Researcher: The target is a thymidylate kinase-like domain-containing protein from the Parcubacteria group.

Target sequence: MFICLEGIAGSGKTTQTKLLADYLKNVKKKEIFTSAVYEGERRKVVSDFMNASGIKLDQNAVMFLFQALHAAQYHEVKNALSINKTVIADRWRYSFFAHHVYQDTFGKNENLMFQLDLLAYRSLEPVSIPPKLRHSL

Starting minibinder: MLEKRIADLAFEFEEELIKKFGFKGNIRIVITLKEDEKDPDKVWANVAYKDKNGKRFEADDYADKKEVLSVLKKLMKTLLR

Predicted starting complex, target first:
Amino acid sequence: MFICLEGIAGSGKTTQTKLLADYLKNVKKKEIFTSAVYEGERRKVVSDFMNASGIKLDQNAVMFLFQALHAAQYHEVKNALSINKTVIADRWRYSFFAHHVYQDTFGKNENLMFQLDLLAYRSLEPVSIPPKLRHSL
Amino acid sequence: MLEKRIADLAFEFEEELIKKFGFKGNIRIVITLKEDEKDPDKVWANVAYKDKNGKRFEADDYADKKEVLSVLKKLMKTLLR
């Protein structure tokens, strides 16, 4: 079971995913994996990398660092699903498009961004993107 | 809690798939809710599953946030045809 709640139930997504995980674990007796791609030790390493020299990184370097977090998310989610855990994701592949594609940061490079998405997430479900997010080219 | 009710629907849908199609073992079910970038009162809802052969079945729609449970039930009913 994979459940993605991107932007649902407002702010504090980490708090809401913890409450849901506790309910599923304690009431439904499910084994839970919570994926919070922009939090935890890997996110801290990315922040440390971005600040290491006191020099602001360019947008490409920032994008590659965050896409590395997405590729790591894929691996963890794939493994959790393979051992029959229920996965709760507060963010999925859509955050990559929202942050780097649709804010004109990478503008006309949408085809390249789809290739970077496929590289990070491969064929792990869902591969569907909201029709309004796919408009554009 | 809306998230709790969404999860309850997801596991009910799993049970219905098992009953109707005779799935054995775990079914890969995916529930995705994505808030609309331009209208915070709208949500994209996607329900998908893979059968034992890896064939994907999916349905999606846009709805008002206050109607998320109704749209998920509708999509699940469509997939159970």

Modeller: Every structure and every effect on binding here is computed, not measured.

Researcher: What does E3L do in the binder's first helix?

Modeller: Predicted affinity is essentially unchanged. Glutamate already lies against target L5 and L20, and leucine keeps both while adding target Q16. The glutamate's carbon stem may be enough for this greasy patch. The starting design remains the baseline.

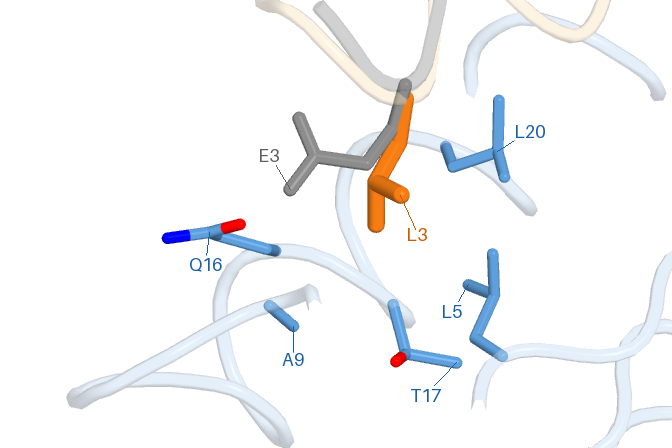
E3L near target L5, Q16 and L20, with the old side chain gray, the new one orange and target residues blue. Each close-up shows one of several predicted models, with close polar atoms joined by dashes; a bond that most other predictions lack is treated as absent in the text.

Researcher: And R28F, on the first strand?

Modeller: It is predicted to impair binding, so arginine stays. The ring keeps arginine's contact with target L81 and adds L124, but binder N26 loses its hydrogen bond to target N84, and binder V43 leaves target I8. Those losses may outweigh the new packing.

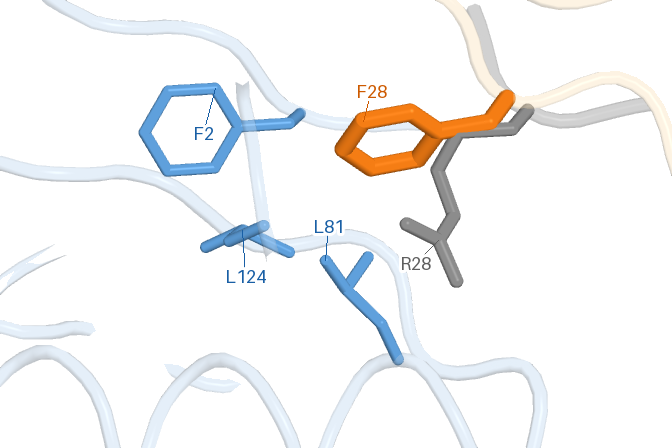
R28F with target F2, L81 and L124.

Researcher: What about K4F, I31V, L33I and R56Y together?

Modeller: Predicted affinity rises, and this variant becomes the baseline. In the helix, lysine touched only target Y23, whereas F4 also covers the hydrophobic target residues L19 and L20. On the third strand, Y56 rests against target E125 and P126, giving up arginine's salt bridge to E125 and hydrogen bond to S128.

The pose also moves, with the first strand sliding along its partner. The backbone of binder residue 31 pairs with target C4 and E6 instead of F2 and C4, and residue 33 keeps only E6 of its former partners, C4 and E6. No single replacement can take the credit.

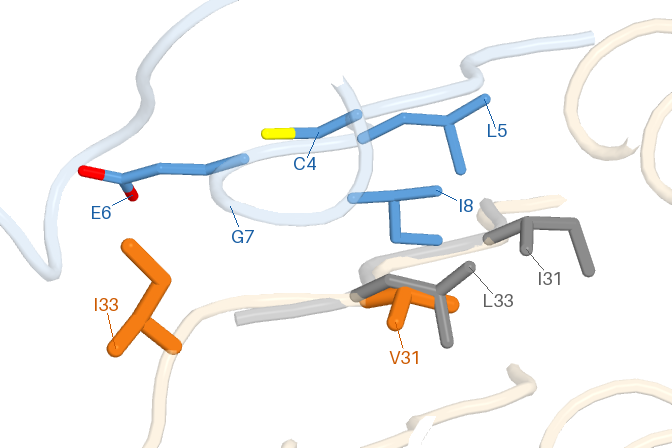
I31V and L33I along target C4 to I8, with the old binder laid onto the new pose.

Researcher: How does V30T fare on that strand?

Modeller: It is predicted to boost binding and is carried forward. Valine sat against target C4 and Y94, while threonine lies by target F2, E125 and P126. Binder V31 pairs with target F2 again, so the strand is back in its starting register, or alignment. Threonine keeps valine's strand-friendly branching, and its hydroxyl may suit the partly polar surroundings of target E125.

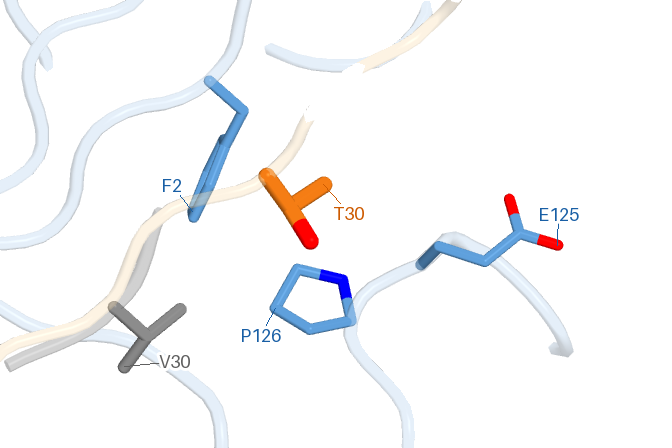
V30T with target F2, E125 and P126, the old binder laid onto the new pose.

Researcher: What happens with K65N, in a loop?

Modeller: Predicted affinity falls, and the baseline stands. Lysine leans on target I8, but asparagine finds no lasting contact, probably because it lacks that long carbon chain. Binder T32 also loses its hydrogen bond to target Y94.

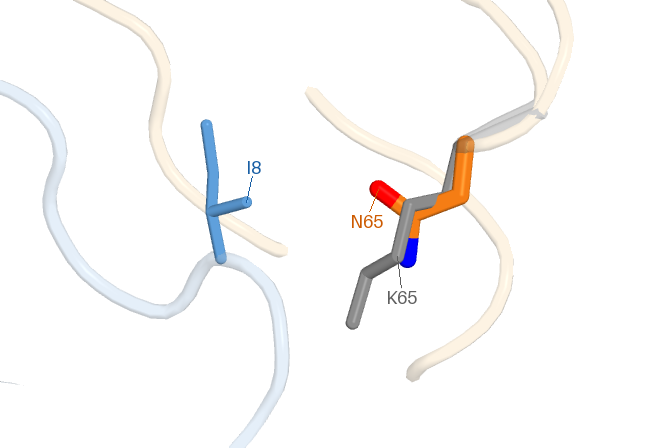
K65N beside target I8.

Researcher: And E37P, in the loop after the first strand?

Modeller: This replacement is predicted to diminish binding and is dropped. Glutamate fits against target A98 and Y102, whereas proline only grazes target Y94 and A98. Binder T30 also parts from target E125 and P126, and T32 loses its hydrogen bond to target Y94. Proline may lack the reach, or constrain the loop.

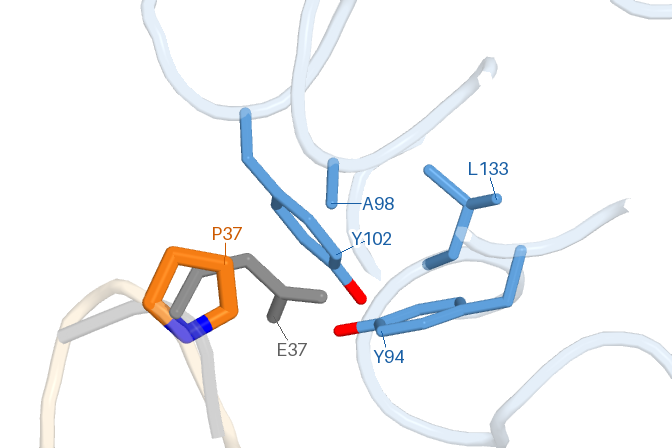
E37P with target Y94, A98 and Y102.

Researcher: What does I33R do in the first strand?

Modeller: It is predicted to impair binding, so isoleucine stays. I33 pairs its backbone with target C4 and E6 and nestles against target L5 and I8. Arginine merely brushes target E6 and G7, and the binder shifts. A long, charged side chain seems poorly matched to this hydrophobic spot.

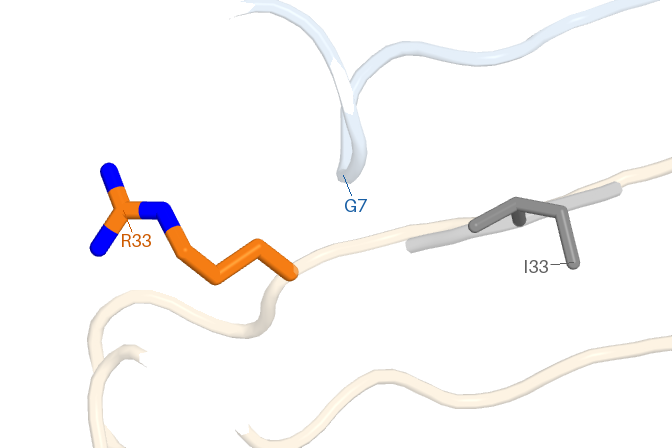
I33R near target G7, with the old binder laid onto the new pose.

Researcher: Suppose E3Y, F4H, F11E and E58R come together?

Modeller: Predicted affinity falls sharply, and none is kept. In the helix, Y3 adds target Q16, but H4 loses target L19. E11 gives up phenylalanine's contact with target L24 and forms salt bridges to target K28 and K30. On the third strand, R58 hydrogen-bonds to target S128 as glutamate did. The pose moves, and the salt bridges may not repay the lost hydrophobic packing, though the blame cannot be divided.

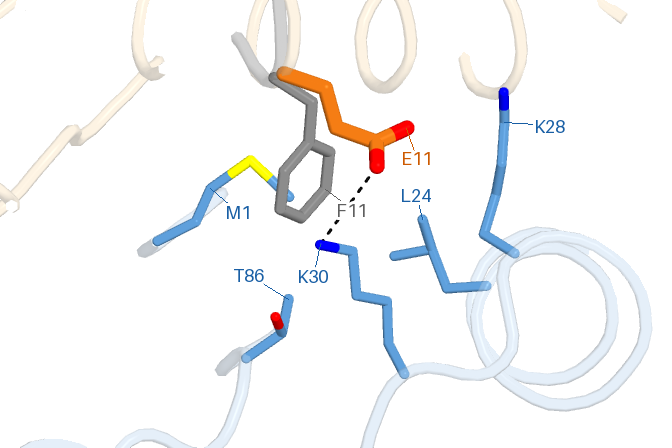
F11E among target M1, L24, K28 and K30.

Researcher: What about E3P, F11Y, I33L and E37G?

Modeller: The combination is predicted to diminish binding, leaving the baseline in place. P3 loses target L5, and Y11 loses target L24 while hydrogen-bonding to target T86. L33 touches only target G7, without isoleucine's backbone pairing, and G37 has no side chain to offer target A98 and Y102. With the pose shifting too, several causes are plausible.

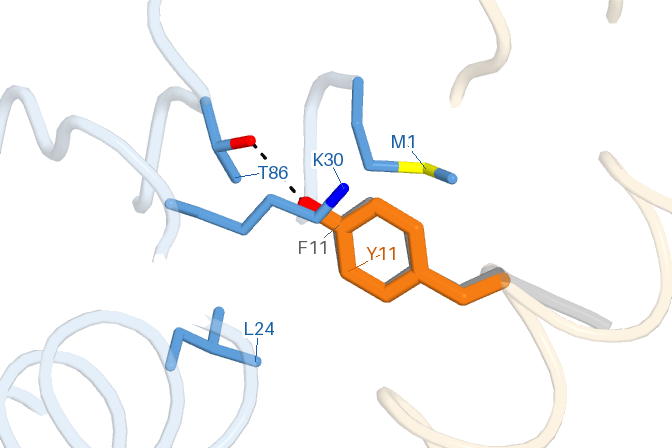
F11Y with target M1, L24, K30 and T86.

Researcher: And F4L, E35N, E37M and Y62I?

Modeller: Predicted affinity falls, so the variant is set aside. N35 preserves the backbone bond to target E6, but L4 no longer reaches target L19 and M37 misses target Y102. On the third strand, I62 keeps target P131 but loses tyrosine's packing on target K132 and its hydrogen bond to that residue's backbone. These losses probably add up.

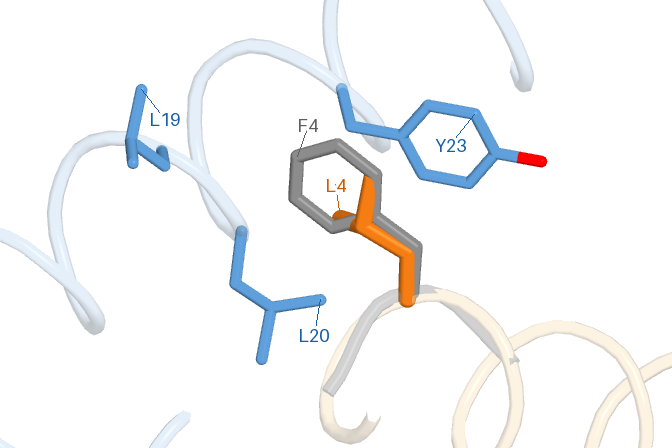
F4L with target L19, L20 and Y23.

Researcher: How does E37L do alone?

Modeller: It is predicted to impair binding, and glutamate stays. Leucine scarcely meets target A98 and misses Y102, while binder T32 again loses its bond to target Y94. Proline, glycine and methionine also missed that tyrosine, so neither hydrophobicity nor length alone seems to substitute for glutamate.

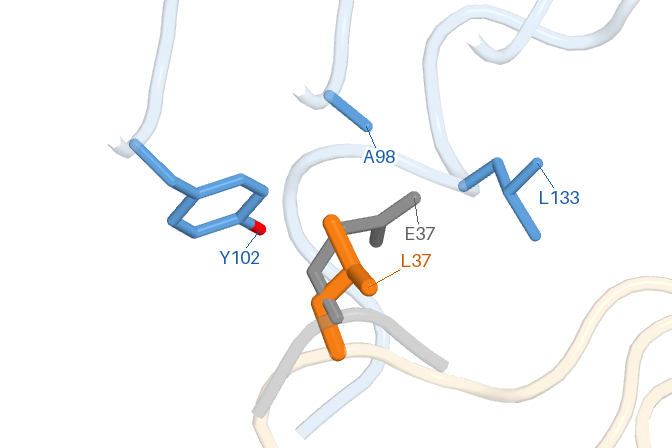
E37L with target A98, Y102 and L133.

Researcher: What about its neighbor, D36W?

Modeller: Predicted affinity falls here, and the baseline holds. Aspartate forms a salt bridge with target K132. Tryptophan spreads over target P130, K132 and L133, but the binder moves, and its A7 and R28 leave target L24 and L81. Losing the charge pair or accommodating the large ring could be responsible.

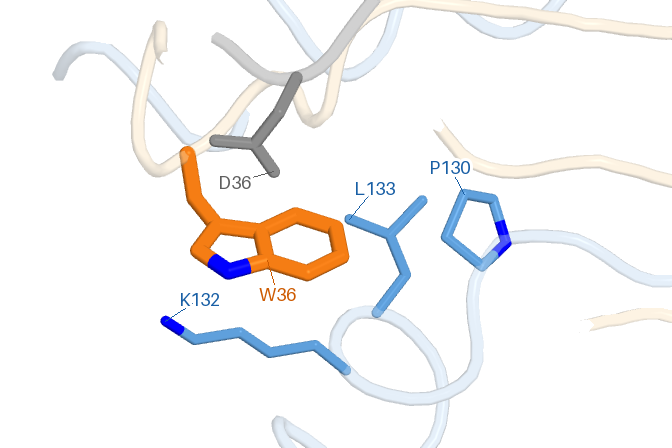
D36W with target P130, K132 and L133, the old binder laid onto the new pose.

Researcher: What comes of E3G, A10V, I29R and K50L?

Modeller: They are predicted to diminish binding greatly and are discarded. In the baseline, E3 meets target L5 and L20, A10 and I29 touch target M1, I29 pairs with target F2, and K50, on the second strand, forms a salt bridge with target E125. The variant has no reliable placement on the target, so there are no new contacts to explain the result.

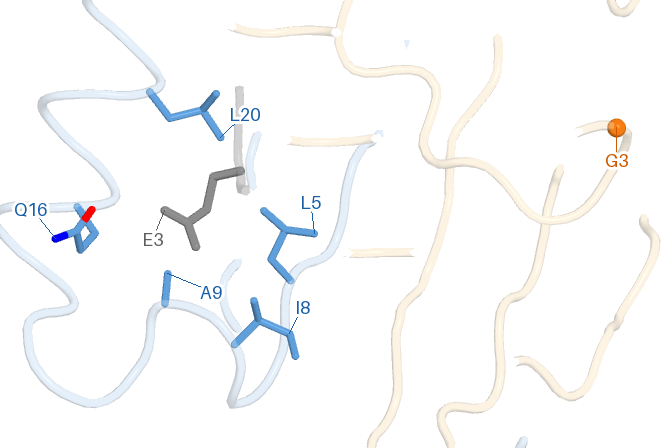
E3G near target L5, Q16 and L20, with the variant laid onto the earlier design's pose.

Researcher: And F11Y by itself?

Modeller: Predicted affinity holds about level, so the baseline keeps phenylalanine. Tyrosine retains target M1, L24 and K30, and its added hydrogen bond to target T86 brings no evident gain. This suggests F11Y alone does not account for the decline in its earlier combination.

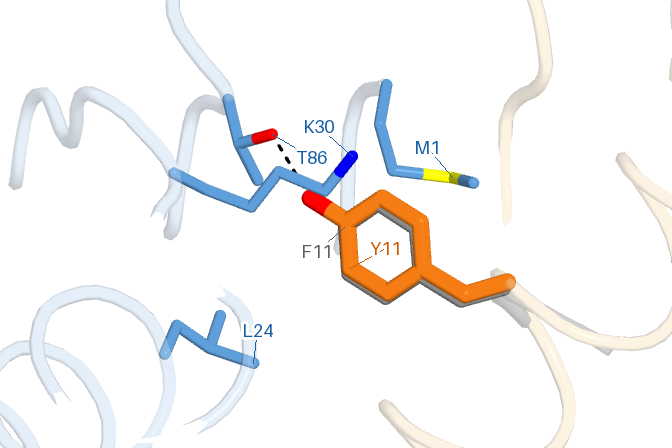
F11Y beside target M1, L24, K30 and T86.

Researcher: What do A10L, I29F, T32I and Y62M do?

Modeller: Predicted affinity falls steeply, and none is retained. L10 adds target I3 to its contact with target M1, but F29 loses its backbone bond to target F2. I32 abandons threonine's hydrogen bond to target Y94 and takes over the pairing with target C4 and E6 that binder I33 had, suggesting a slipped strand. M62 loses target P131 and the hydrogen bond to target K132. The effects cannot be separated.

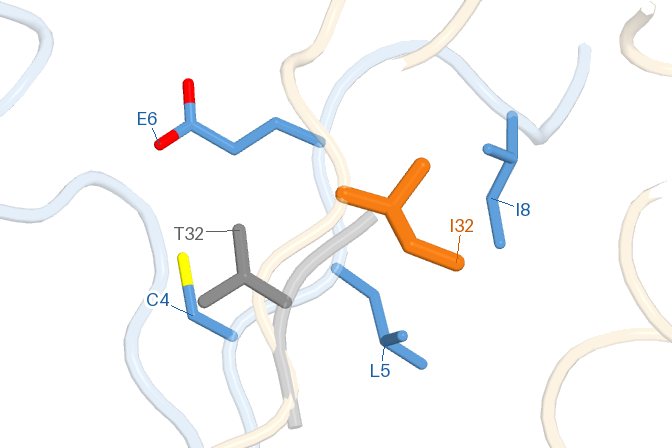
T32I with target C4, L5, E6 and I8, the old binder laid onto the new pose.

Researcher: And V31I, I33N, Y56R and Y62L?

Modeller: This variant is predicted to impair binding severely and is not kept. The pose shifts, with I31 pairing with target C4, E6 and G7 instead of F2 and C4. N33 hardly touches the target, leaving I31 to cover target L5 and I8. R56 trades packing on target E125 for a salt bridge, and L62 has no stable contact. Lost anchors at binder positions 33 and 62 may contribute, but neither is isolated.

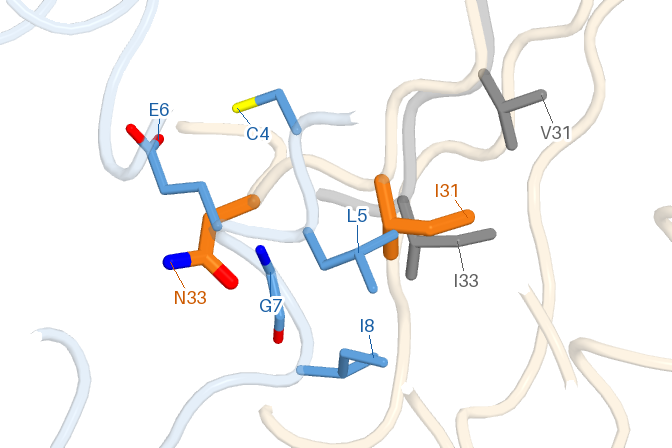
V31I and I33N along target C4 to I8, with the old binder laid onto the new pose.

Researcher: Which design is best overall?

Modeller: The one carrying K4F, V30T, I31V, L33I and R56Y. Its predicted affinity is far above the starting design's, and its interface is modelled with confidence.

Final sequence: MLEFRIADLAFEFEEELIKKFGFKGNIRITVTIKEDEKDPDKVWANVAYKDKNGKYFEADDYADKKEVLSVLKKLMKTLLR

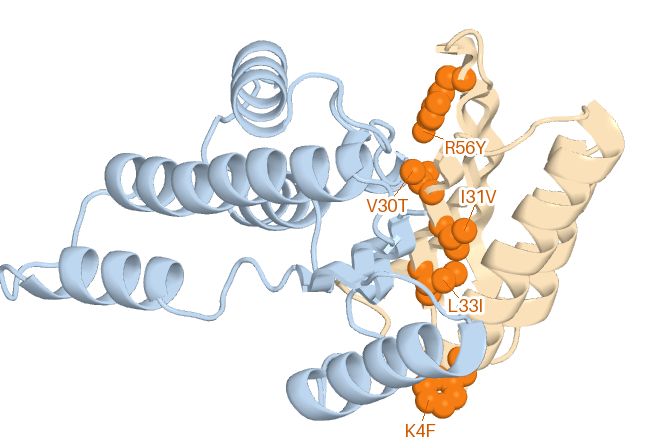
The final complex, with the target pale blue, the binder pale orange and the side chains that differ from the start as orange spheres.

Researcher: What does this target want from a binder?

Modeller: The predictions favor a strand, binder residues 29 to 35, paired with the backbone of target F2, C4 and E6. Along it, they favor a small polar threonine at 30, T32 bonded to target Y94, and a branched hydrophobic residue at 33 against target L5 and I8. The binder's helix covers target L19, L20, Y23 and L24, with aromatic rings at 4 and 11, though F4 is supported only by combined replacements. Position 3 accepts glutamate or leucine, and 11 phenylalanine or tyrosine.

Around this core, the predictions favor keeping binder R28 on target L81, D36 paired with target K132, E37 against target A98 and Y102, and K65 on target I8. Binder Y62 on target P131 and K132 also looks useful, again only from combinations. They disfavor arginine at 33, proline or leucine at 37, and large rings at 28 or 36, where local contacts grow at the expense of others across the interface.